# Designing an antibody against nuclear transport factor 2

The target is nuclear transport factor 2 from Trypanosomatidae, and the binder is an antibody Fv with a heavy and a light chain.

Target sequence: MSFQEIGTGFIRQYYEFFSKNRTQLAGVYRPTSLMTWVGEQIQGGENIMARFANLSFDEALFKTEDIDCHPSLSGGVLVVVNGEVLLKGESHPLKFNDVFHLAQEGSQWYISNQIFRIVGGGGH

Starting design: VH: QVQLVQSGAEVKKPGSSVKVSCKASGYTFSSYAISWVRQAPGQGLEWIGGIQSYDGKANYNAKFQGRVTITVDKSTTTAYMELSSLRSEDTAVYFCARKTIYLKNYGMDVWGQGTTVTVSS VL: DIQMTQSPSSLSASVGDRVTITCKASQSISYYLAWYQQKPGKAPKFLIYAASSLESGVPDRFSGSGSGTDFTLTISSLQPEDFATYFCQQNYTDFFTFGQGTKLEIK

Structure prediction before any mutation:
């Protein structure tokens, strides 16, 4: 069903943008988007993008291991990603979990909610 | 490599129909909408309509609604635009272009080479 | 329909000149504006998205600015390959519309 195509297609493009041109990510967020980044809530696409610009690392390589997709009650798509991220200059990857609620606005899909966590107690 | 390859030039008589194809390759077809845009000789660009590849839902410029049908075939990653009741003013180059369904602020980043449709008696 | 009006419709300039092209929307489109370059016989080439962000591979002599209804494309020092027709396009709605184009010619 289309929720699987939407969820997996989104994840592929999301991390590709993160790797190649992080500024493109502005387009997946709205003023109403809410992201929790390792325990800190950030409201709105402008604030989310400011956080990405101020991250302590310049580059990250994401490797997705599991991608689970469900339809939501409001016609959206819930996506749960488990994987690893290798930060530039580090010798070993960090395990992460990334949860998305995708909503539709016209023909476009965007992130209404996101929760990003490092798994296993890694800090900022 | 990402590309959109369109079918060849067409010469048509007034009142007939034309169907142009746009074969996509090198990317996840379902993650993009395909738009059709035409350009009459010496003129600017005019959006005809578009289609979401994943569900086949199309939308149209009202100017063409009733005369245009846009479809996709996911198994061949090909979009089609059929324009009926052709008139001489439909003479143009017809382009397909892709737009991601995940970035509202992004534009049409890859275009087909264009298909010349000439409508003459 | 959101109408997009470009000015000027044509422009003559020399290599090395600074050129400014404007695009005006009939209603606010926030920052949902793209710019394209088209050479004769070719498909449009995507230059700028989100009013001011450069597409990958586009030279930094190109810049965009504006929000709401008034937008500008600037080329800071023209090169021979920049002589082309330029189009703005709104993607605020799913009914996309283009400006009529600005033809940039060598003086």
């Amino acid at each position: 069903m289309s929720f699987q195509e939407i969820g997996t297609g989104f994840i592929r493009q999301y991390y590709e943008f993160f790797s190649k041109n992080r500024t493109q990510l502005a387009g997946v967020y709205r003023p109403t988007s809410l992201m929790t980044w390792v325990g800190e809530q950030i409201q709105g696409g402008e604030n989310i993008m400011a956080r990405f610009a101020n991250l302590s690392f310049d580059e990250a390589l994401f490797k997705t291991e599991d991608i689970d997709c469900h339809p939501s009650l409001s016609g959206g798509v819930l996506v749960v990603v488990n994987g690893e991220v290798l930060l530039k200059g580090e010798s070993h990857p960090l395990k992460f979990n990334d949860v998305f609620h995708l909503a539709q606005e016209g023909s476009q899909w965007y992130i209404s909610n996101q929760i990003f966590r490092i798994v296993g107690g890694g800090g900022h | 490599q990402v590309q959109l390859v369109q079918s060849g030039a067409e010469v048509k008589k007034p009142g007939s129909s034309v169907k142009v194809s746009c074969k996509a390759s090198g990317y996840t077809f379902s993650s993009y909408a395909i738009s059709w845009v035409r350009q009459a000789p010496g003129q600017g660009l005019e959006w005809i309509g578009g289609i979401q590849s994943y569900d086949g839902k199309a939308n149209y410029n009202a100017k063409f609604q009733g005369r245009v049908t846009i479809t996709v075939d996911k198994s061949t990653t090909t979009a089609y635009m059929e324009l009926s009741s052709l008139r001489s003013e439909d003479t143009a180059v017809y382009f397909c272009a892709r737009k991601t369904i995940y970035l509202k602020n992004y534009g049409m980043d890859v275009w087909g080479q264009g298909t010349t449709v000439t409508v003459s008696s | 329909d959101i109408q997009m009006t470009q000015s000027p419709s044509s422009l003559s300039a020399s290599v090395g000149d600074r050129v400014t092209i404007t695009c005006k929307a009939s209603q606010s489109i926030s920052y949902y504006l793209a710019w394209y370059q088209q050479k004769p016989g070719k498909a449009p080439k995507f230059l700028i998205y989100a009013a001011s962000s450069l597409e990958s591979g586009v030279p930094d002599r190109f810049s965009g600015s504006g929000s709401g209804t008034d937008f500008t494309l600037t080329i800071s020092s023209l090169q021979p390959e920049d002589f082309a027709t330029y189009f703005c396009q709104q993607n605020y709605t799913d009914f996309f519309t283009f400006g009529q184009g600005t033809k940039l010619e060598i003086k």

The site combines helical target residues between S2 and V28 with strand and loop residues from Q104 to W109. Numbering runs sequentially along each chain, without an antibody numbering scheme. All structures and outcomes here are computed predictions that no measurement has verified.

## 1. Light D94Y

Problem: Light D94 in CDR-L3 hydrogen-bonds to the backbone and side chain of target S107. Is the target predicted to be bound less tightly after D94Y?

Solution: Yes, far less tightly, so the starting design remains the current lead. Tyrosine only grazes target G106 and S107. Heavy L103 also loses a backbone hydrogen bond to target Q108, and heavy K104 sits near the similarly charged target R30. The bulky ring probably cannot reproduce aspartate's short polar links to this loop.

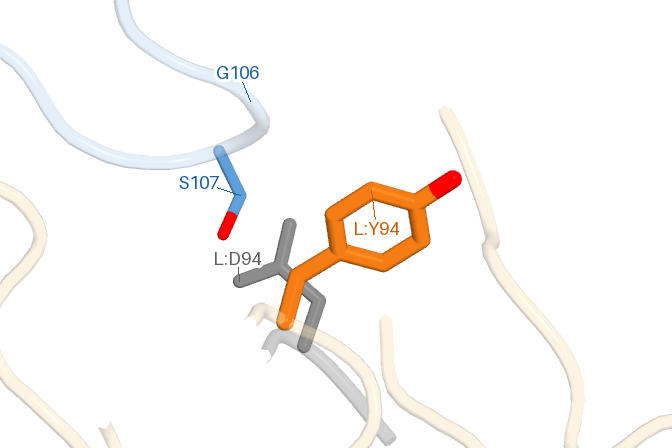
Light D94Y beside target G106 and S107, with the old side chain gray, the new one orange and target residues blue. Here and below, any dashes link polar atoms that lie close in one sampled model; some don't hold up in repeat predictions, and the text doesn't count them.

## 2. Heavy Y106G + M108L

Problem: In CDR-H3, heavy Y106 brushes target Q24, while heavy M108 has no lasting target contact. Does Y106G + M108L leave predicted binding increased, decreased or unchanged?

Solution: Greatly decreased, and no reliable binding arrangement emerges. Such sparse contacts do not explain the loss. These residues may support the loop's shape, but their effects cannot be separated.

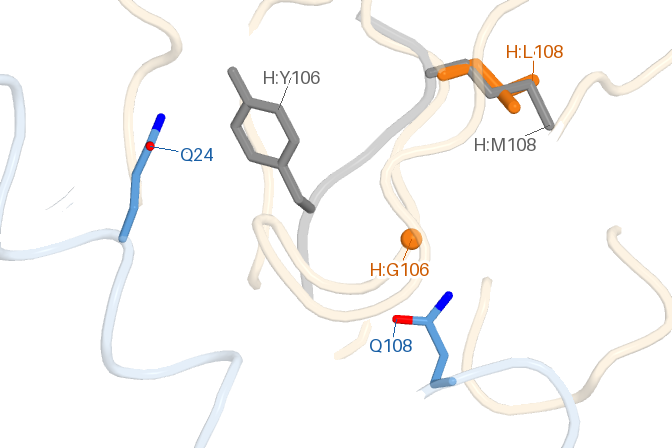
Heavy Y106G + M108L laid onto the earlier design's pose, with target Q24 and Q108.

## 3. Heavy Q52V

Problem: Heavy Q52 in CDR-H2 rests against target S107. Is Q52V expected to hold the target more firmly than the current lead does?

Solution: No, about as firmly, and the mutation is not kept. The shorter valine scarcely reaches target S107, which suggests that glutamine's contact contributes little.

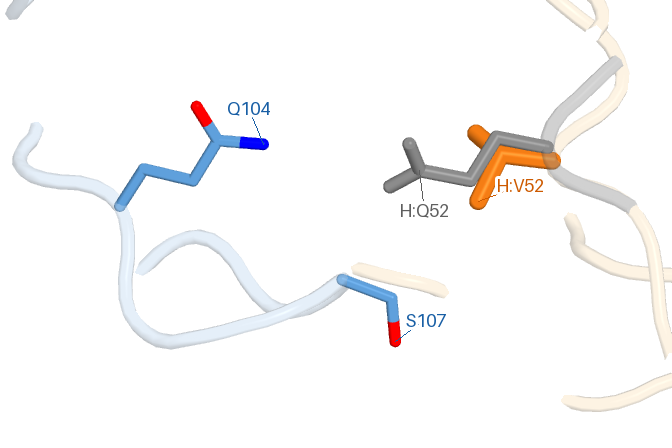
Heavy Q52V with target Q104 and S107.

## 4. Heavy I101T + light E55S

Problem: Heavy I101 in CDR-H3 lies against target W109, and their backbones share a hydrogen bond. Light E55 in CDR-L2 skims target Q24. Is modelled binding up, down or flat after heavy I101T + light E55S?

Solution: Sharply down, with no dependable placement on the target. The smaller, more polar threonine may cover the tryptophan poorly, although the light mutation could also contribute.

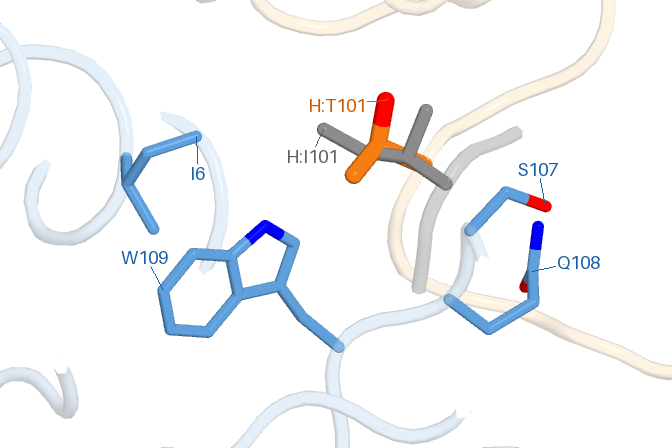
Heavy I101T with target I6, S107, Q108 and W109.

## 5. Heavy I101S

Problem: What happens to predicted affinity when heavy I101S alone replaces the isoleucine lying against target W109?

Solution: It falls steeply, and the mutant finds no convincing pose. Serine retains the backbone groups needed for hydrogen bonding, so the likely loss is the branched hydrophobic side chain, which covers the tryptophan and favors an extended backbone.

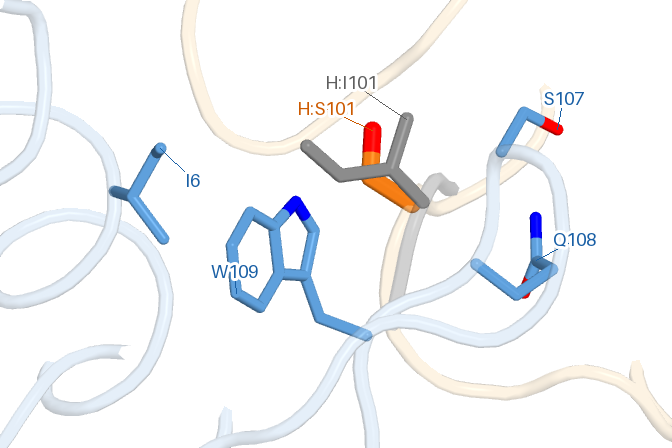
Heavy I101S with target I6, S107, Q108 and W109.

## 6. Heavy S30R + S31T

Problem: In CDR-H1, heavy S30 lightly touches target E5, and heavy S31 grazes target G9 and Q13. How does S30R + S31T affect the modelled bound state?

Solution: It is destabilised, despite new contacts. Arginine leans on target E5 and hydrogen-bonds to its backbone and to target T8, while threonine meets target G9 and hydrogen-bonds to target Q13. These gains do not explain the result. Immobilising a long arginine and stripping away its water may cost more than the contacts return.

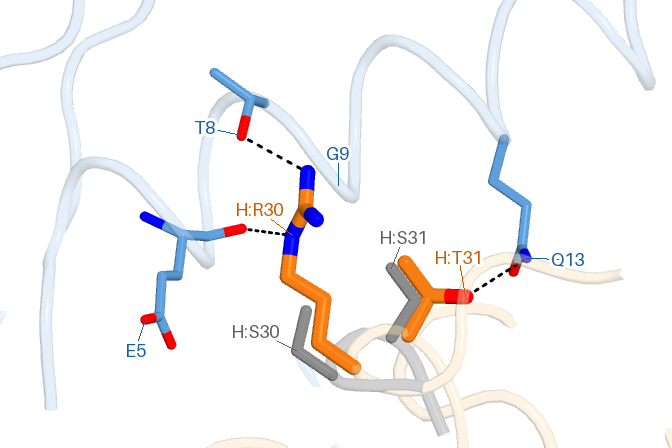
Heavy S30R + S31T with target E5, T8, G9 and Q13.

## 7. Heavy T28D

Problem: Heavy T28 in CDR-H1 hydrogen-bonds to target R12. Will T28D loosen the predicted hold on the target?

Solution: Yes, greatly, and the binder's position becomes uncertain. Aspartate might seem a natural partner for arginine, but a salt bridge needs suitable geometry, and neutral threonine may simply fit better.

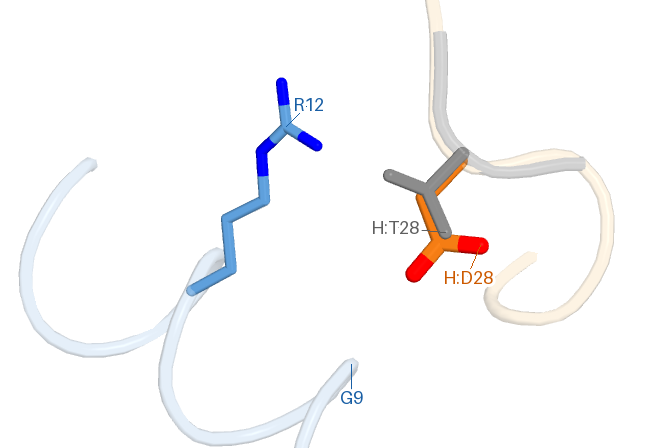
Heavy T28D laid onto the earlier design's pose, with target G9 and R12.

## 8. Heavy Y102F

Problem: Heavy Y102 in CDR-H3 nestles among target G9, F10, Q13 and W109, hydrogen-bonding to the backbone of target I6 and F10. Is computed binding increased, decreased or unchanged by Y102F?

Solution: Increased, and this mutant becomes the current lead. Phenylalanine keeps the ring's contacts and now presses against target I6. Heavy S30 settles against target E5, while heavy Y32 loses its hydrogen bond to target Q13. The pocket is largely nonpolar, so burying the hydroxyl probably costs more than its hydrogen bonds repay.

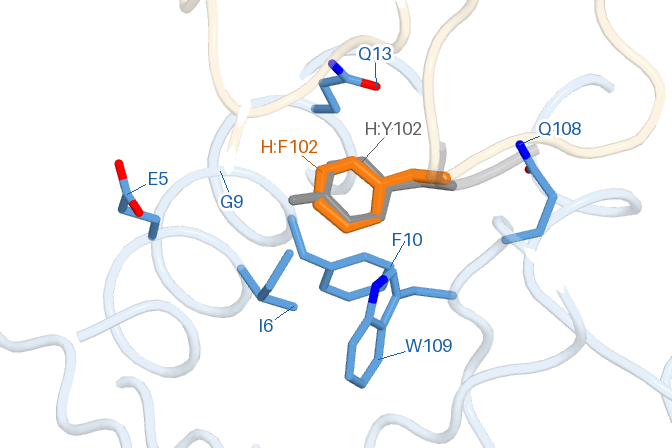
Heavy Y102F with target I6, G9, F10, Q13 and W109.

## 9. Heavy L103F

Problem: Heavy L103 in CDR-H3 contacts target F17, G27 and V28, and its backbone hydrogen-bonds to target Q108. Does L103F give a firmer predicted grip than the current lead has?

Solution: No, about the same, so leucine stays. Phenylalanine preserves those contacts and also reaches target Q13, Q24 and L25. This patch apparently accepts a larger hydrophobic group without rewarding it.

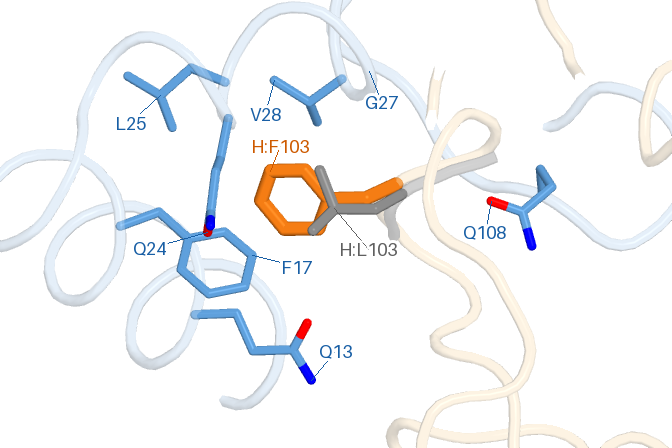
Heavy L103F with target Q13, F17, Q24, L25, G27 and V28.

## 10. Heavy S30R + Q52Y

Problem: Heavy S30 now rests on target E5, and heavy Q52 on target S107. Up, down or flat: predicted binding after S30R + Q52Y?

Solution: Far down, with no trustworthy pose. Both side chains grow and may crowd the interface. Heavy S30R again features in a loss, but neither mutant isolates it.

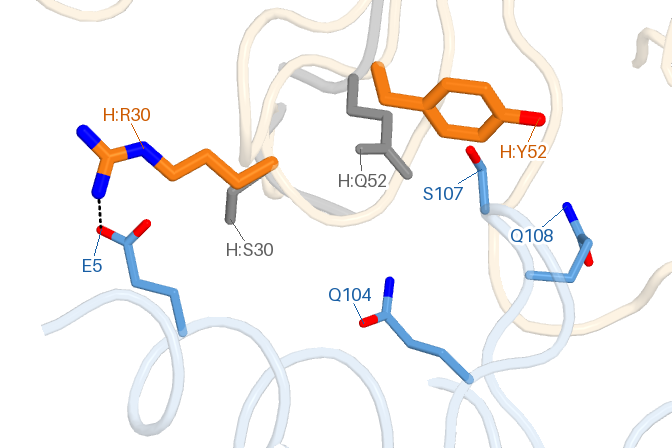
Heavy S30R + Q52Y with target E5, Q104, S107 and Q108.

## 11. Heavy Q52L

Problem: Heavy Q52 still sits against target S107. What happens to expected affinity when Q52L is introduced?

Solution: It rises, and heavy Q52L joins Y102F in the current lead. Leucine lies against target S107 too, so the contacts alone do not explain the gain. It may offer reach that valine lacks while avoiding the cost of burying glutamine's amide.

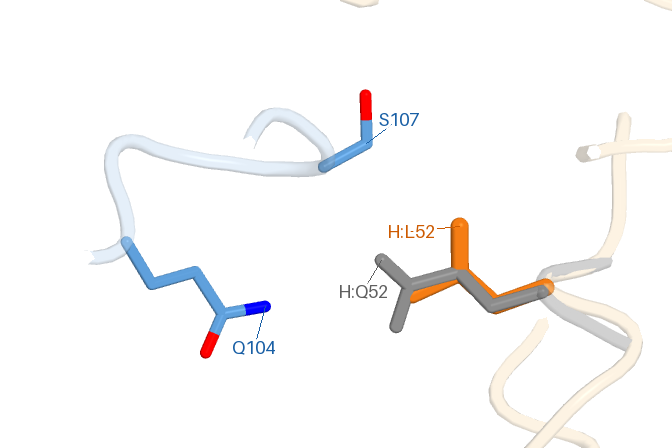
Heavy Q52L with target Q104 and S107.

## 12. Heavy Y106H

Problem: Heavy Y106 makes no persistent target contact in the current lead. How would you characterise the impact of Y106H on the computed bound state?

Solution: It is essentially unaltered, and tyrosine is retained. Histidine just brushes target Q24. Either ring may support the loop in a way that glycine, tried only alongside heavy M108L, cannot.

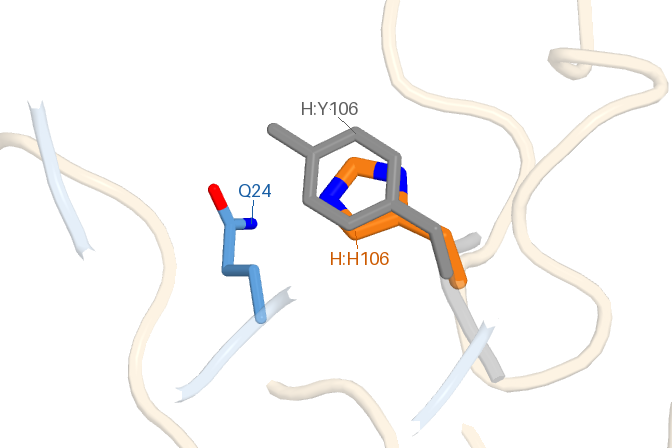
Heavy Y106H with target Q24.

## 13. Heavy F102N + light Y49L

Problem: Heavy F102 sits among target I6, G9, F10, Q13 and W109, while framework residue light Y49 meets target Q24. Is binding predicted to be less tight after heavy F102N + light Y49L?

Solution: Yes, much less tight, and no clear pose remains. Small, polar asparagine probably suits the nonpolar pocket poorly, though losing the light chain's ring may matter too.

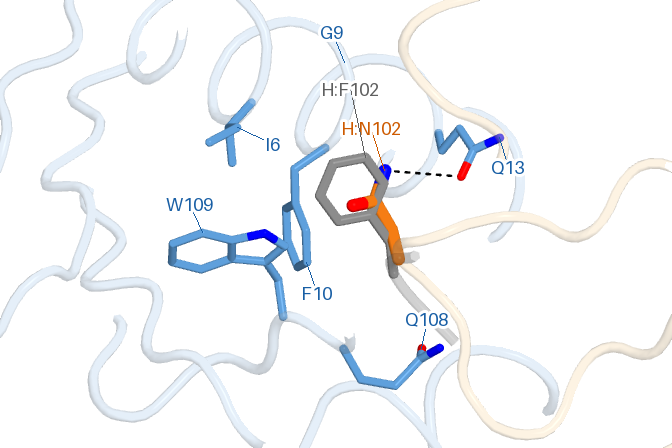
Heavy F102N with target I6, G9, F10, Q13 and W109.

## 14. Heavy K99S + F102H

Problem: In CDR-H3, heavy K99 grazes target Q108, and heavy F102 fills the pocket beside target F10 and W109. Should predicted binding after K99S + F102H be classed as increased, decreased or unchanged?

Solution: Strongly decreased. The binder adopts a different pose, with histidine against target Y15 and T64, hydrogen-bonding to the latter, and serine making no stable contact. A more polar ring may anchor poorly in the original pocket, but the lysine's removal could share the blame.

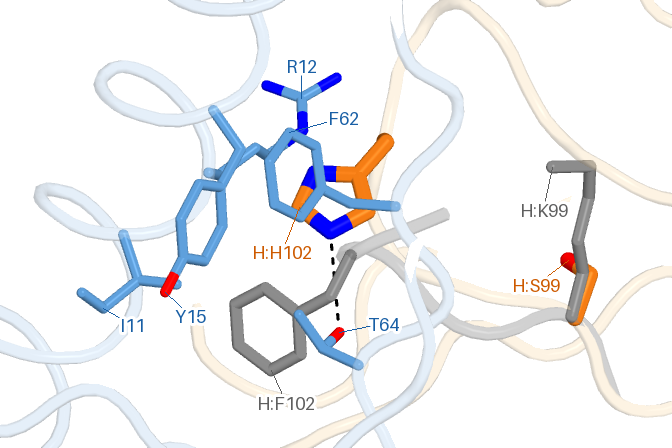
Heavy K99S + F102H with target I11, R12, Y15, F62 and T64, the old binder laid onto the new pose.

## 15. Light D94H

Problem: Light D94 lies against target S107 and hydrogen-bonds to its backbone and side chain. Would D94H be expected to bind more firmly than the current lead?

Solution: No, less firmly. Histidine loses the hydrogen bonds and hardly reaches target S107. As with tyrosine, a ring seems a poor substitute for the compact carboxylate.

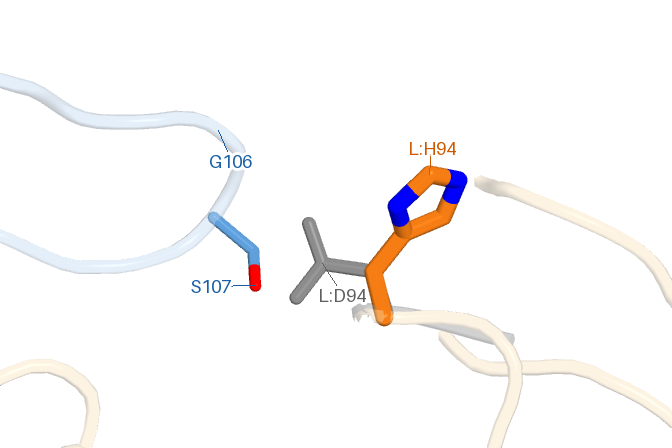
Light D94H with target G106 and S107.

## 16. Heavy T100N + N105D

Problem: In CDR-H3, heavy T100 hydrogen-bonds to target Q13 and, through its backbone, to target Q108. Heavy N105 skims target Q24, A26 and G27. Does modelled binding go up, go down or stay flat with T100N + N105D?

Solution: Up, and both mutations are kept. Asparagine retains threonine's hydrogen-bond partners, and aspartate only brushes target A26 and G27. Heavy F102 loses its packing against target Q13, and heavy L103 its backbone bond to target Q108. The contacts leave the gain unexplained, and neither mutation can be credited alone.

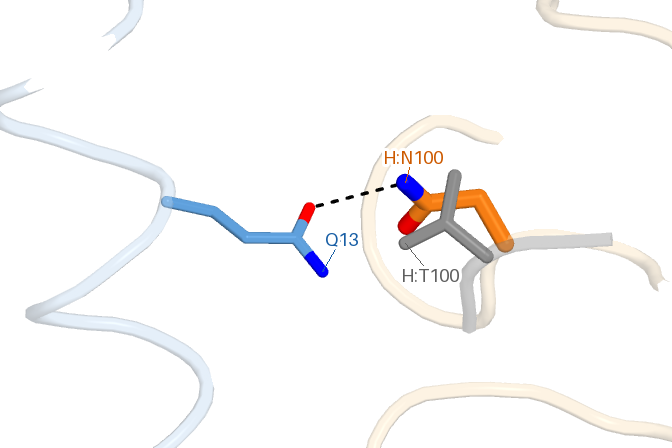
Heavy T100N with target Q13.

## What does this target want from a binder?

The best design carries heavy Q52L + T100N + Y102F + N105D. It is predicted to bind far better than the starting design, with a confidently modelled interface.

Final design: VH: QVQLVQSGAEVKKPGSSVKVSCKASGYTFSSYAISWVRQAPGQGLEWIGGILSYDGKANYNAKFQGRVTITVDKSTTTAYMELSSLRSEDTAVYFCARKNIFLKDYGMDVWGQGTTVTVSS VL: DIQMTQSPSSLSASVGDRVTITCKASQSISYYLAWYQQKPGKAPKFLIYAASSLESGVPDRFSGSGSGTDFTLTISSLQPEDFATYFCQQNYTDFFTFGQGTKLEIK

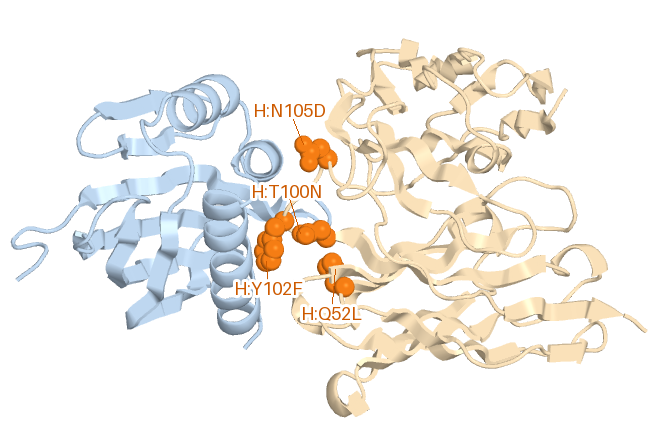
The whole final complex, with the target pale blue, the binder pale orange and side chains that differ from the start as orange spheres.

The predictions favor a hydrophobic core in CDR-H3: isoleucine at heavy 101 against target W109, phenylalanine at heavy 102 among target I6, G9, F10 and W109, and leucine or phenylalanine at heavy 103 beside target F17. Around target S107, they favor leucine at heavy 52 and a hydrogen-bonding aspartate at light 94.

Polar contacts surround this core, with heavy T28 bonding to target R12 and heavy N100, favored together with heavy D105, to target Q13. Heavy Y54 hydrogen-bonds to target Q104 and W109, and heavy K74 and K104 form salt bridges with target E5 and E105 respectively, although no mutant tests these positions.

The predictions argue against serine at heavy 101, aspartate at heavy 28 and rings at light 94. On the weaker evidence of paired mutations, they also disfavor asparagine or histidine at heavy 102, arginine at heavy 30 and glycine at heavy 106. Extra contacts alone do not ensure stronger predicted binding.